# Reading a nanobody interface with an OmpH family protein

The target is an OmpH family outer membrane protein from a Xanthomonadales bacterium: MNIFRHILPACIIIIVATHSYAKKEEVDEVQEVQKLLGKAYELNYVDAAPVEISFIEKKIIQAKEFKEKRKKRDFSQIIAEIKADLKIVKKRYEINQLQKQLSHLKQSNIESQRILDDLQGQLQ

The starting binder is a 116-residue nanobody: EVKLVESGGGLVQPGGSLRLSCAASGSLSSFYIAGWYRQTPGKQRDLVADIYGLGITYYGDSVKGRFTISRDNTKNTVYLQMNSLKPEDTAVYYCYGLGGGGIKYWGQGTQVTVSS

Predicted complex (target, then binder):
Amino acid sequence: MNIFRHILPACIIIIVATHSYAKKEEVDEVQEVQKLLGKAYELNYVDAAPVEISFIEKKIIQAKEFKEKRKKRDFSQIIAEIKADLKIVKKRYEINQLQKQLSHLKQSNIESQRILDDLQGQLQ
Amino acid sequence: EVKLVESGGGLVQPGGSLRLSCAASGSLSSFYIAGWYRQTPGKQRDLVADIYGLGITYYGDSVKGRFTISRDNTKNTVYLQMNSLKPEDTAVYYCYGLGGGGIKYWGQGTQVTVSS
């Protein structure tokens, strides 16, 4: 009759296991995209894509509202839109940098041609 | 040029509260992001909280739910309300601003010590 008094500890173990159940899943997505937006500001992407960055900030506000109102489909959709917008921002920055490099190379080529013209004139 | 000056640090018991202030010498609205980092000796600065131009906030995982960042543009001041303080919150807290051109501005820091 004393065997049944040793089974009670199993119920306590179950309660402890439920307390360790995952707590982070939904908060991580908003913080993830805010962290990426912070990096976009640090890398000065705003100079290349100011309009796109403004839309991202407004969409983060909407994402927080959808999460608060438990609108899961709208939340998933706007998070995906923010991530896509961040990729566009990065691409615009890359294009801007390549355009600056091209402009520099064009200027360098013009100067090199002037130097060659002067040297050829002196040989004459 | 732009200076950030922190105040409000000090010694507090675990479970207590402190309010940090960061006064900007220039217009606070010229920053894309204003916020707080903290540093313990021998470690890198960790992000505590950020506030963006549209009022969007970001919090590090260890302070989320306990700390609140806010901004008062009329006083050119950023605030950090720290509640339910723990010994692991002990650090030098630095005000931080990110302006145009990706230029970063830092305050000199204020000590926060949480000890019984």

The site is mostly helical, spanning target Gln31 to Lys64. The binder's CDR2 lies against Gln31, Gln34, Gly38, Tyr41, Glu57, Ile61 and their neighbours, while CDR1 and CDR3 meet Tyr41, Glu42 and Val46. Numbering is sequential along each chain, not an antibody scheme.

All structures and binding effects here are computed, not measured. Each mutant is built on and compared with the incumbent, the best design so far.

## 1. L54D

Binder Leu54, in CDR2, packs against target Glu57 and Ile61. With L54D, the binder is predicted to bind more weakly than the incumbent. No reliable pose emerges, but aspartate probably suits neither neighbour, bringing negative charge to a glutamate and little greasy surface to an isoleucine.

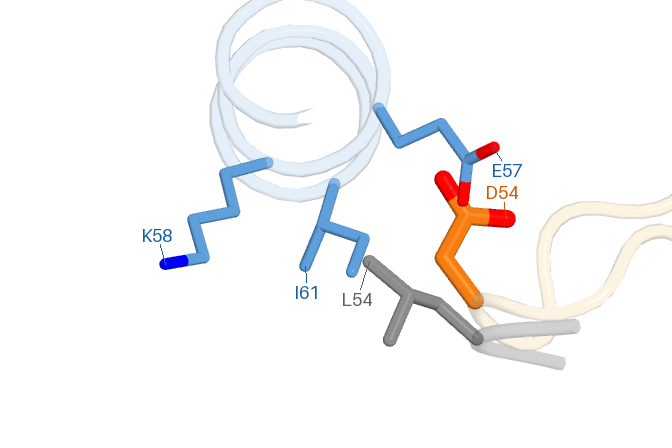
L54D overlaid on the earlier pose near target Glu57, Lys58 and Ile61, with the old side chain gray, the new one orange and the target blue. The close-ups each come from a single predicted structure, whose polar contacts are dashed; only those that persist from model to model count as bonds in the text.

## 2. Y52N

Binder Tyr52, also in CDR2, hydrogen-bonds to the backbone of target Gln34 and Gly38 and rests on Leu37, Gly38 and Tyr41. Y52N sharply weakens predicted affinity, and the binder's placement becomes uncertain. Glycine leaves room for a ring to lie close to the helix, and asparagine is probably too small to cover that patch.

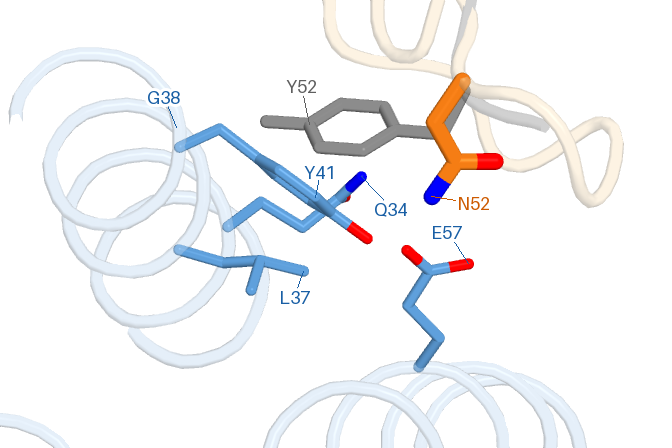
Y52N overlaid on the earlier pose near target Gln34, Leu37, Gly38 and Tyr41.

## 3. Y58L

Binder Tyr58, in CDR2, lies against target Gln31, Gln34 and Lys35. With Y58L, the complex is expected to form more readily, so this becomes the incumbent.

Leucine keeps the Gln31 and Lys35 contacts. Binder Tyr52 now packs on target Gln34, while binder Tyr59 loses its backbone hydrogen bond to Gln31. The smaller side chain may let the loop settle better against the helix.

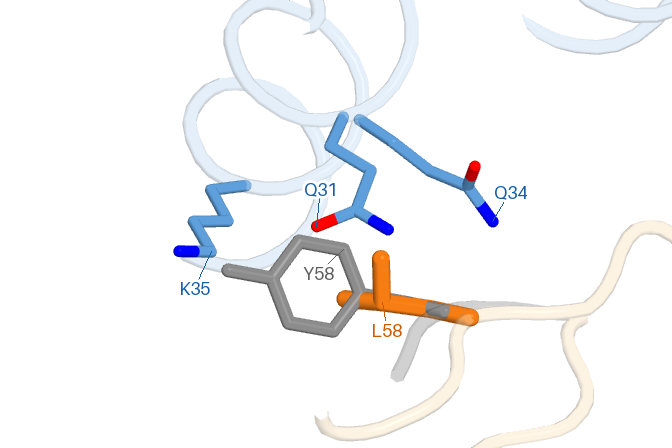
Y58L beside target Gln31, Gln34 and Lys35.

## 4. Y52F/L58F

Binder Tyr52 bonds to the target's Gln34 backbone and covers Gln34, Leu37, Gly38 and Tyr41; binder Leu58 touches Gln31 and Lys35. The Y52F/L58F mutant loses predicted affinity and has no dependable pose. Removing the hydroxyl at 52 could hurt, as could restoring a ring at 58, and the pair cannot separate them.

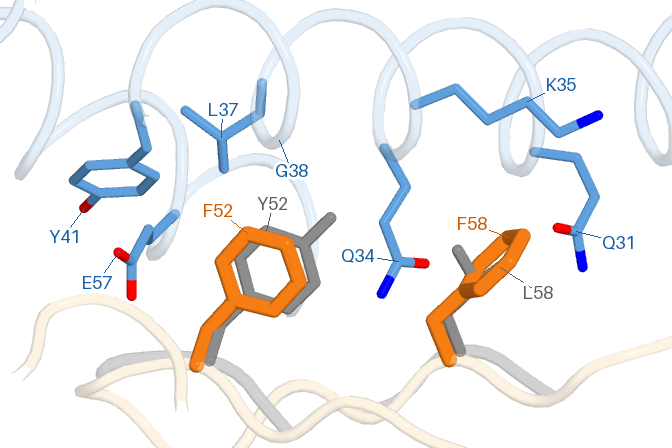
Y52F/L58F with target Gln31, Gln34, Lys35, Gly38 and Tyr41.

## 5. K104A

In the incumbent, CDR3 residue Lys104 packs against target Glu42 and forms a salt bridge with it. With K104A, modelled binding is far weaker, with no trustworthy pose. Alanine has neither the charge nor the reach, which suggests that this pairing helps anchor CDR3.

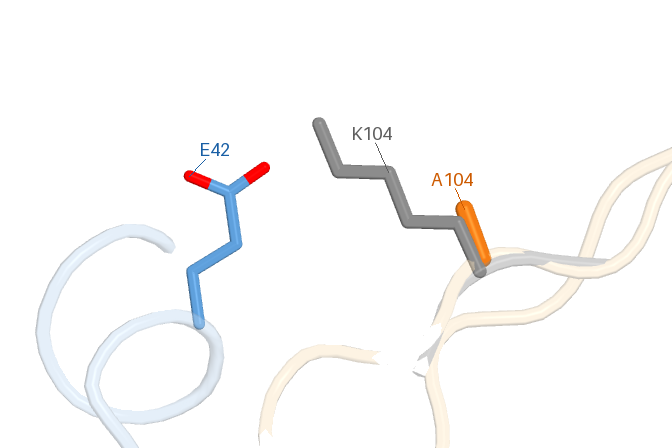
K104A overlaid on the earlier pose near target Glu42.

## 6. Y32R/Y52N

Binder Tyr32, in CDR1, packs on target Tyr41 and Val46, while binder Tyr52 covers the patch around Gly38. Y32R/Y52N greatly weakens predicted affinity and leaves the pose unresolved. Y52N alone was already very costly in the starting design, so this says little about arginine at 32.

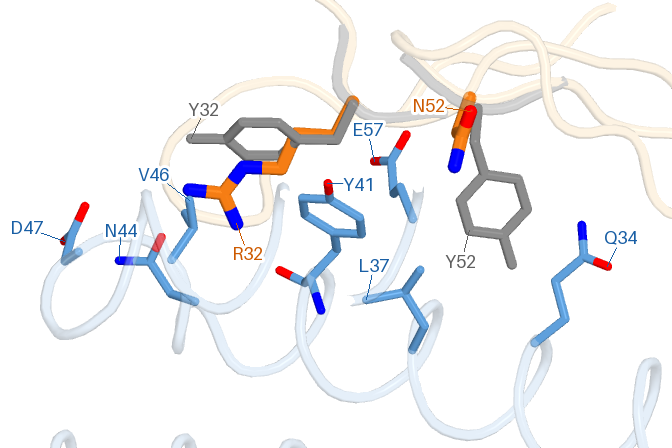
Y32R/Y52N overlaid on the earlier pose near target Gln34, Leu37, Tyr41 and Val46.

## 7. I56V

Binder Ile56, in CDR2, contacts target Gln34, Glu57, Ile60 and Ile61. With I56V, the complex is expected to form about as readily, and the incumbent stays. Valine trades Glu57 for Lys64 and keeps the rest. A branched hydrophobic side chain one carbon smaller apparently serves the two target isoleucines just as well.

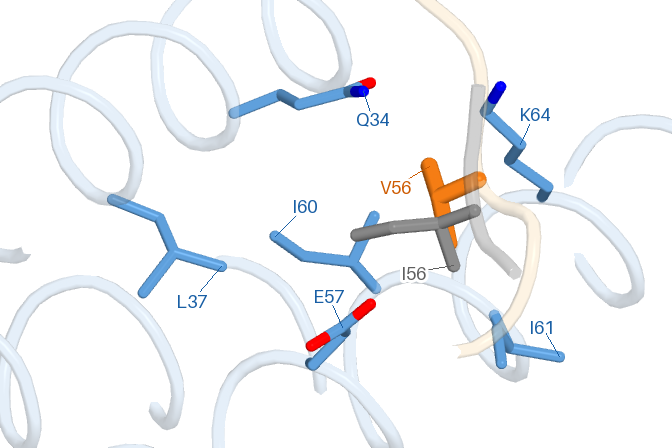
I56V among target Gln34, Glu57, Ile60, Ile61 and Lys64.

## 8. L54Y

Binder Leu54 now touches target Glu57, Lys58 and Ile61, and its backbone hydrogen-bonds to Glu57. The L54Y mutant loses predicted affinity.

Tyrosine packs on target Leu37, Glu57, Ile60 and Ile61, but the backbone bond goes. Binder Tyr52 loses its packing on Leu37 and Gly38, and binder Ile56 trades Ile60 for Lys64. In this background, the ring seems to gain ground at its neighbours' expense.

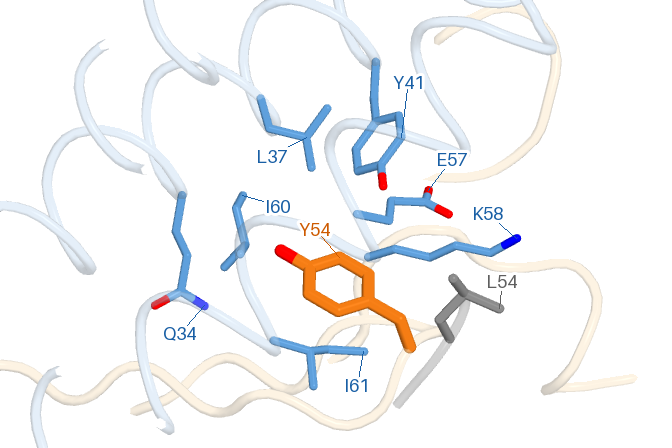
L54Y among target Leu37, Glu57, Ile60 and Ile61.

## 9. G102L

Binder Gly102, in CDR3, only grazes target Tyr41, Glu42 and Asn44. With G102L, the binder is predicted to bind much more weakly and cannot be placed with confidence. The loop may need glycine's flexibility, or may lack room for a side chain.

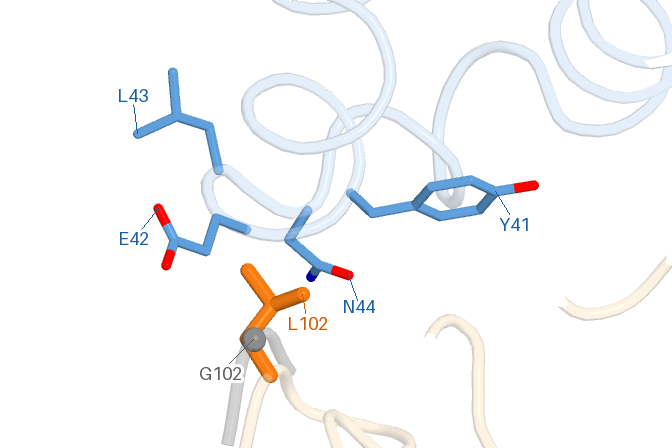
G102L overlaid on the earlier pose near target Tyr41, Glu42 and Asn44.

## 10. G53R

Binder Gly53, in CDR2, makes only faint contact with target Glu57. G53R improves predicted affinity and joins Y58L in the incumbent. Arginine forms a salt bridge with Glu57, while binder Leu54 loses its backbone bond to that residue. The charge pair plausibly more than repays the loss.

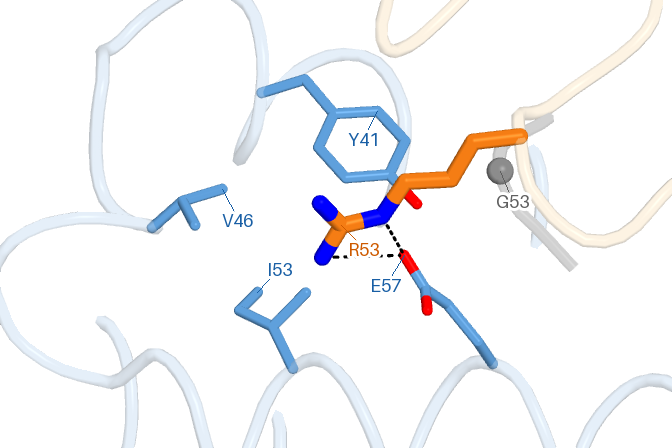
G53R with target Tyr41, Val46, Ile53 and Glu57.

## 11. Y52P

Binder Tyr52 still bonds to the target's Gln34 backbone and packs from Gln34 to Tyr41. With Y52P, the complex is expected to form far less readily, and no convincing pose appears. Proline offers neither an aromatic face nor a hydrogen-bond donor, and may also distort CDR2.

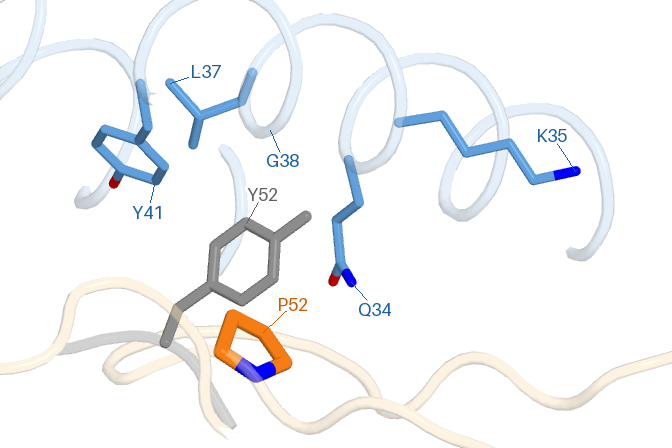
Y52P near target Gln34, Leu37, Gly38 and Tyr41.

## 12. G102Q

Binder Gly102 sits lightly against target Tyr41, Glu42 and Asn44. The G102Q mutant loses predicted affinity.

Glutamine packs on and hydrogen-bonds to Asn44. However, binder Gly101 loses its own backbone bond there, and binder Lys104 loses both packing and salt bridge with Glu42. As with leucine, a side chain here probably disturbs the loop.

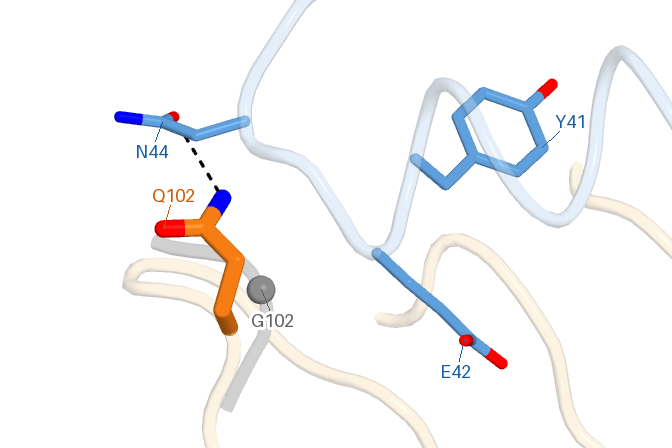
G102Q beside target Tyr41, Glu42 and Asn44.

## 13. Y52Q

Binder Tyr52 combines a hydrogen bond to the target's Gln34 backbone with packing on Gln34, Leu37, Gly38 and Tyr41. With Y52Q, modelled binding is weaker than the incumbent's.

Glutamine preserves the bond but packs only on Tyr41, and binder Gly101 loses its bond to target Asn44. The hydrogen bond alone seems insufficient without the ring's broad coverage.

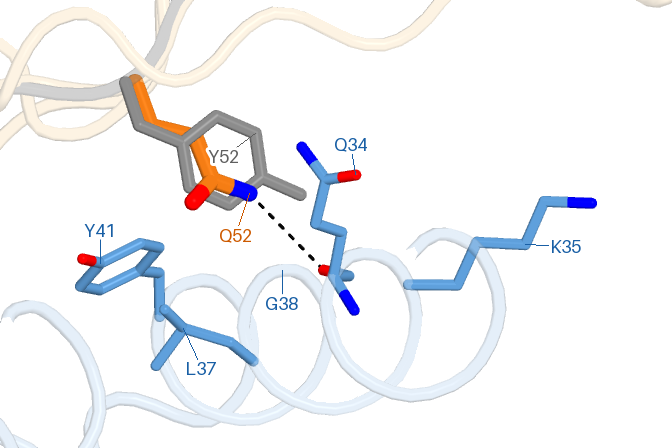
Y52Q near target Gln34, Leu37, Gly38 and Tyr41.

## 14. Y32F

Binder Tyr32 rests on target Tyr41 and Val46. Y32F leaves predicted affinity essentially as is, and the incumbent keeps tyrosine. Phenylalanine makes the same contacts, suggesting that the ring does the work and the hydroxyl is dispensable.

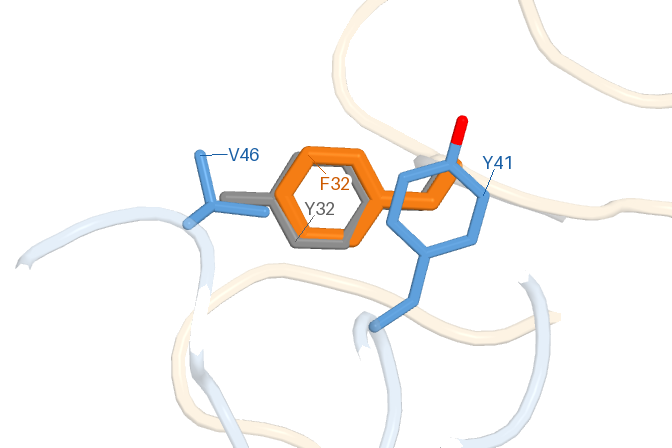
Y32F against target Tyr41 and Val46.

## 15. A34V/L54Y

Binder Ala34, in CDR1, has no consistent target contact, and binder Leu54 now packs only on target Glu57. With A34V/L54Y, the complex is expected to form more readily, and both replacements enter the incumbent.

Binder Val34 still makes no steady contact, while Tyr54 reaches target Leu37, Glu57, Ile60 and Ile61. Binder Tyr52 loses Leu37, and backbone bonds disappear from binder Thr57 to target Gln34 and from binder Gly101 to target Asn44.

Why does this differ from mutant 8? With Arg53 present, Leu54 has fewer contacts to give up, so tyrosine may now be a better trade. Val34 could also help from within the binder. Neither replacement is tested alone in this background, so the credit stays open.

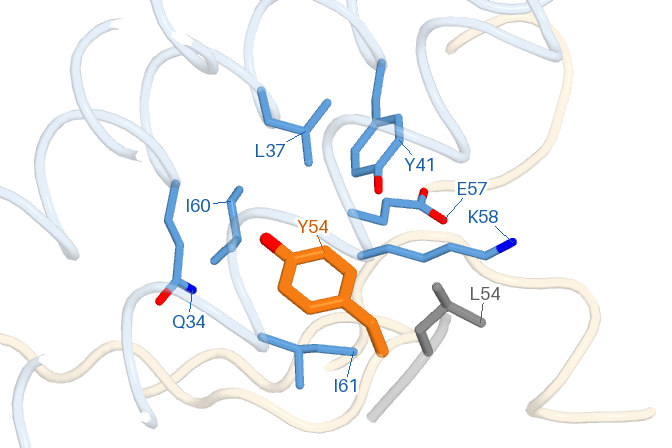
L54Y among target Leu37, Glu57, Ile60 and Ile61.

## 16. Y52Q/T57H

Binder Tyr52 bonds to the target's Gln34 backbone and packs on Gln34, Gly38 and Tyr41; binder Thr57, in CDR2, just brushes Gln34. The Y52Q/T57H mutant suffers a large loss of predicted affinity.

Gln52 again keeps the bond and packs only on Tyr41. His57 gains a backbone bond to target Gln34, but binder Tyr54 loses Leu37, Ile60 and Ile61. Lost hydrophobic packing is a likely cause, though histidine's share is unknown.

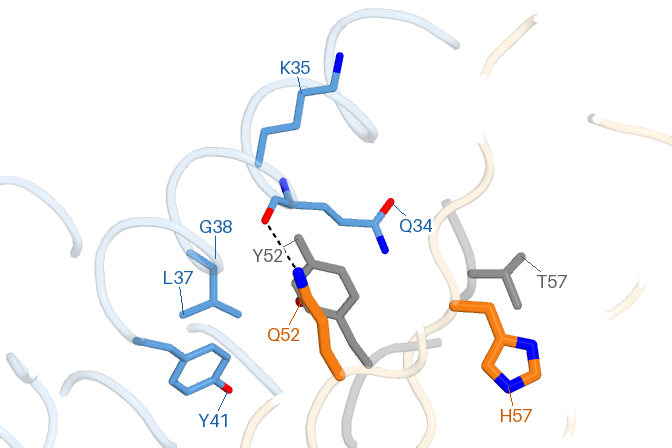
Y52Q/T57H near target Gln34, Leu37, Gly38 and Tyr41.

## 17. I56Y

Binder Ile56 sits among target Gln34, Ile60, Ile61 and Lys64. With I56Y, the binder is predicted to bind far more weakly, and its pose is unclear. Since valine was tolerated earlier, tyrosine is probably too bulky here, especially with binder Tyr54 nearby.

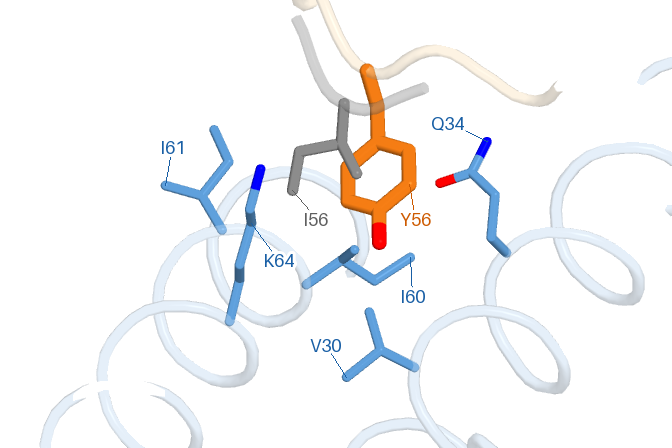
I56Y near target Gln34, Ile60, Ile61 and Lys64.

## What this target wants

The best design carries A34V/G53R/L54Y/Y58L: EVKLVESGGGLVQPGGSLRLSCAASGSLSSFYIVGWYRQTPGKQRDLVADIYRYGITLYGDSVKGRFTISRDNTKNTVYLQMNSLKPEDTAVYYCYGLGGGGIKYWGQGTQVTVSS

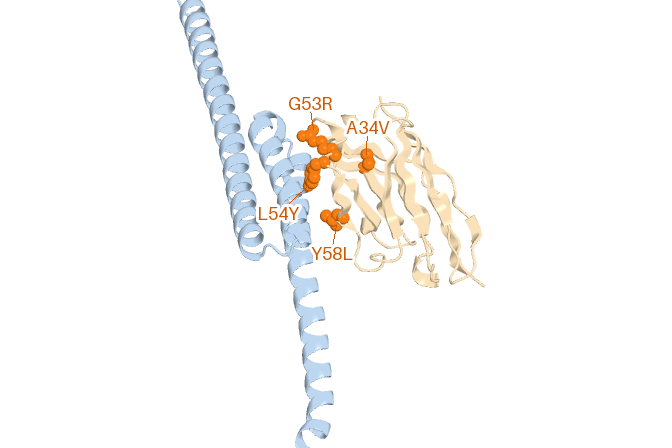
The final complex, with the target pale blue, the binder pale orange and the changed side chains as orange spheres.

Its predicted binding is far better than the start's, although the modelled interface is only moderately confident.

The predictions favor a hydrophobic centre flanked by charge pairs. Binder position 52 wants tyrosine, covering target Gly38 and Tyr41 and bonding to the Gln34 backbone. Tyr or Phe serves at binder 32, which joins Ile33 and Leu98 around target Tyr41. Binder Arg53 and Lys104 answer target Glu57 and Glu42.

Against target Ile60 and Ile61, the favored choice is Ile or Val at binder 56. Tyrosine at 54 comes out ahead only in the design that also has Arg53 and Val34. At binder 58, leucine is preferred to tyrosine over target Gln31 and Lys35.

The models argue against aspartate at binder 54, a bulky ring at 56, stripping Lys104 of its side chain, or replacing Tyr52 or Gly102. Judge any new contact by what its neighbours lose in making room for it.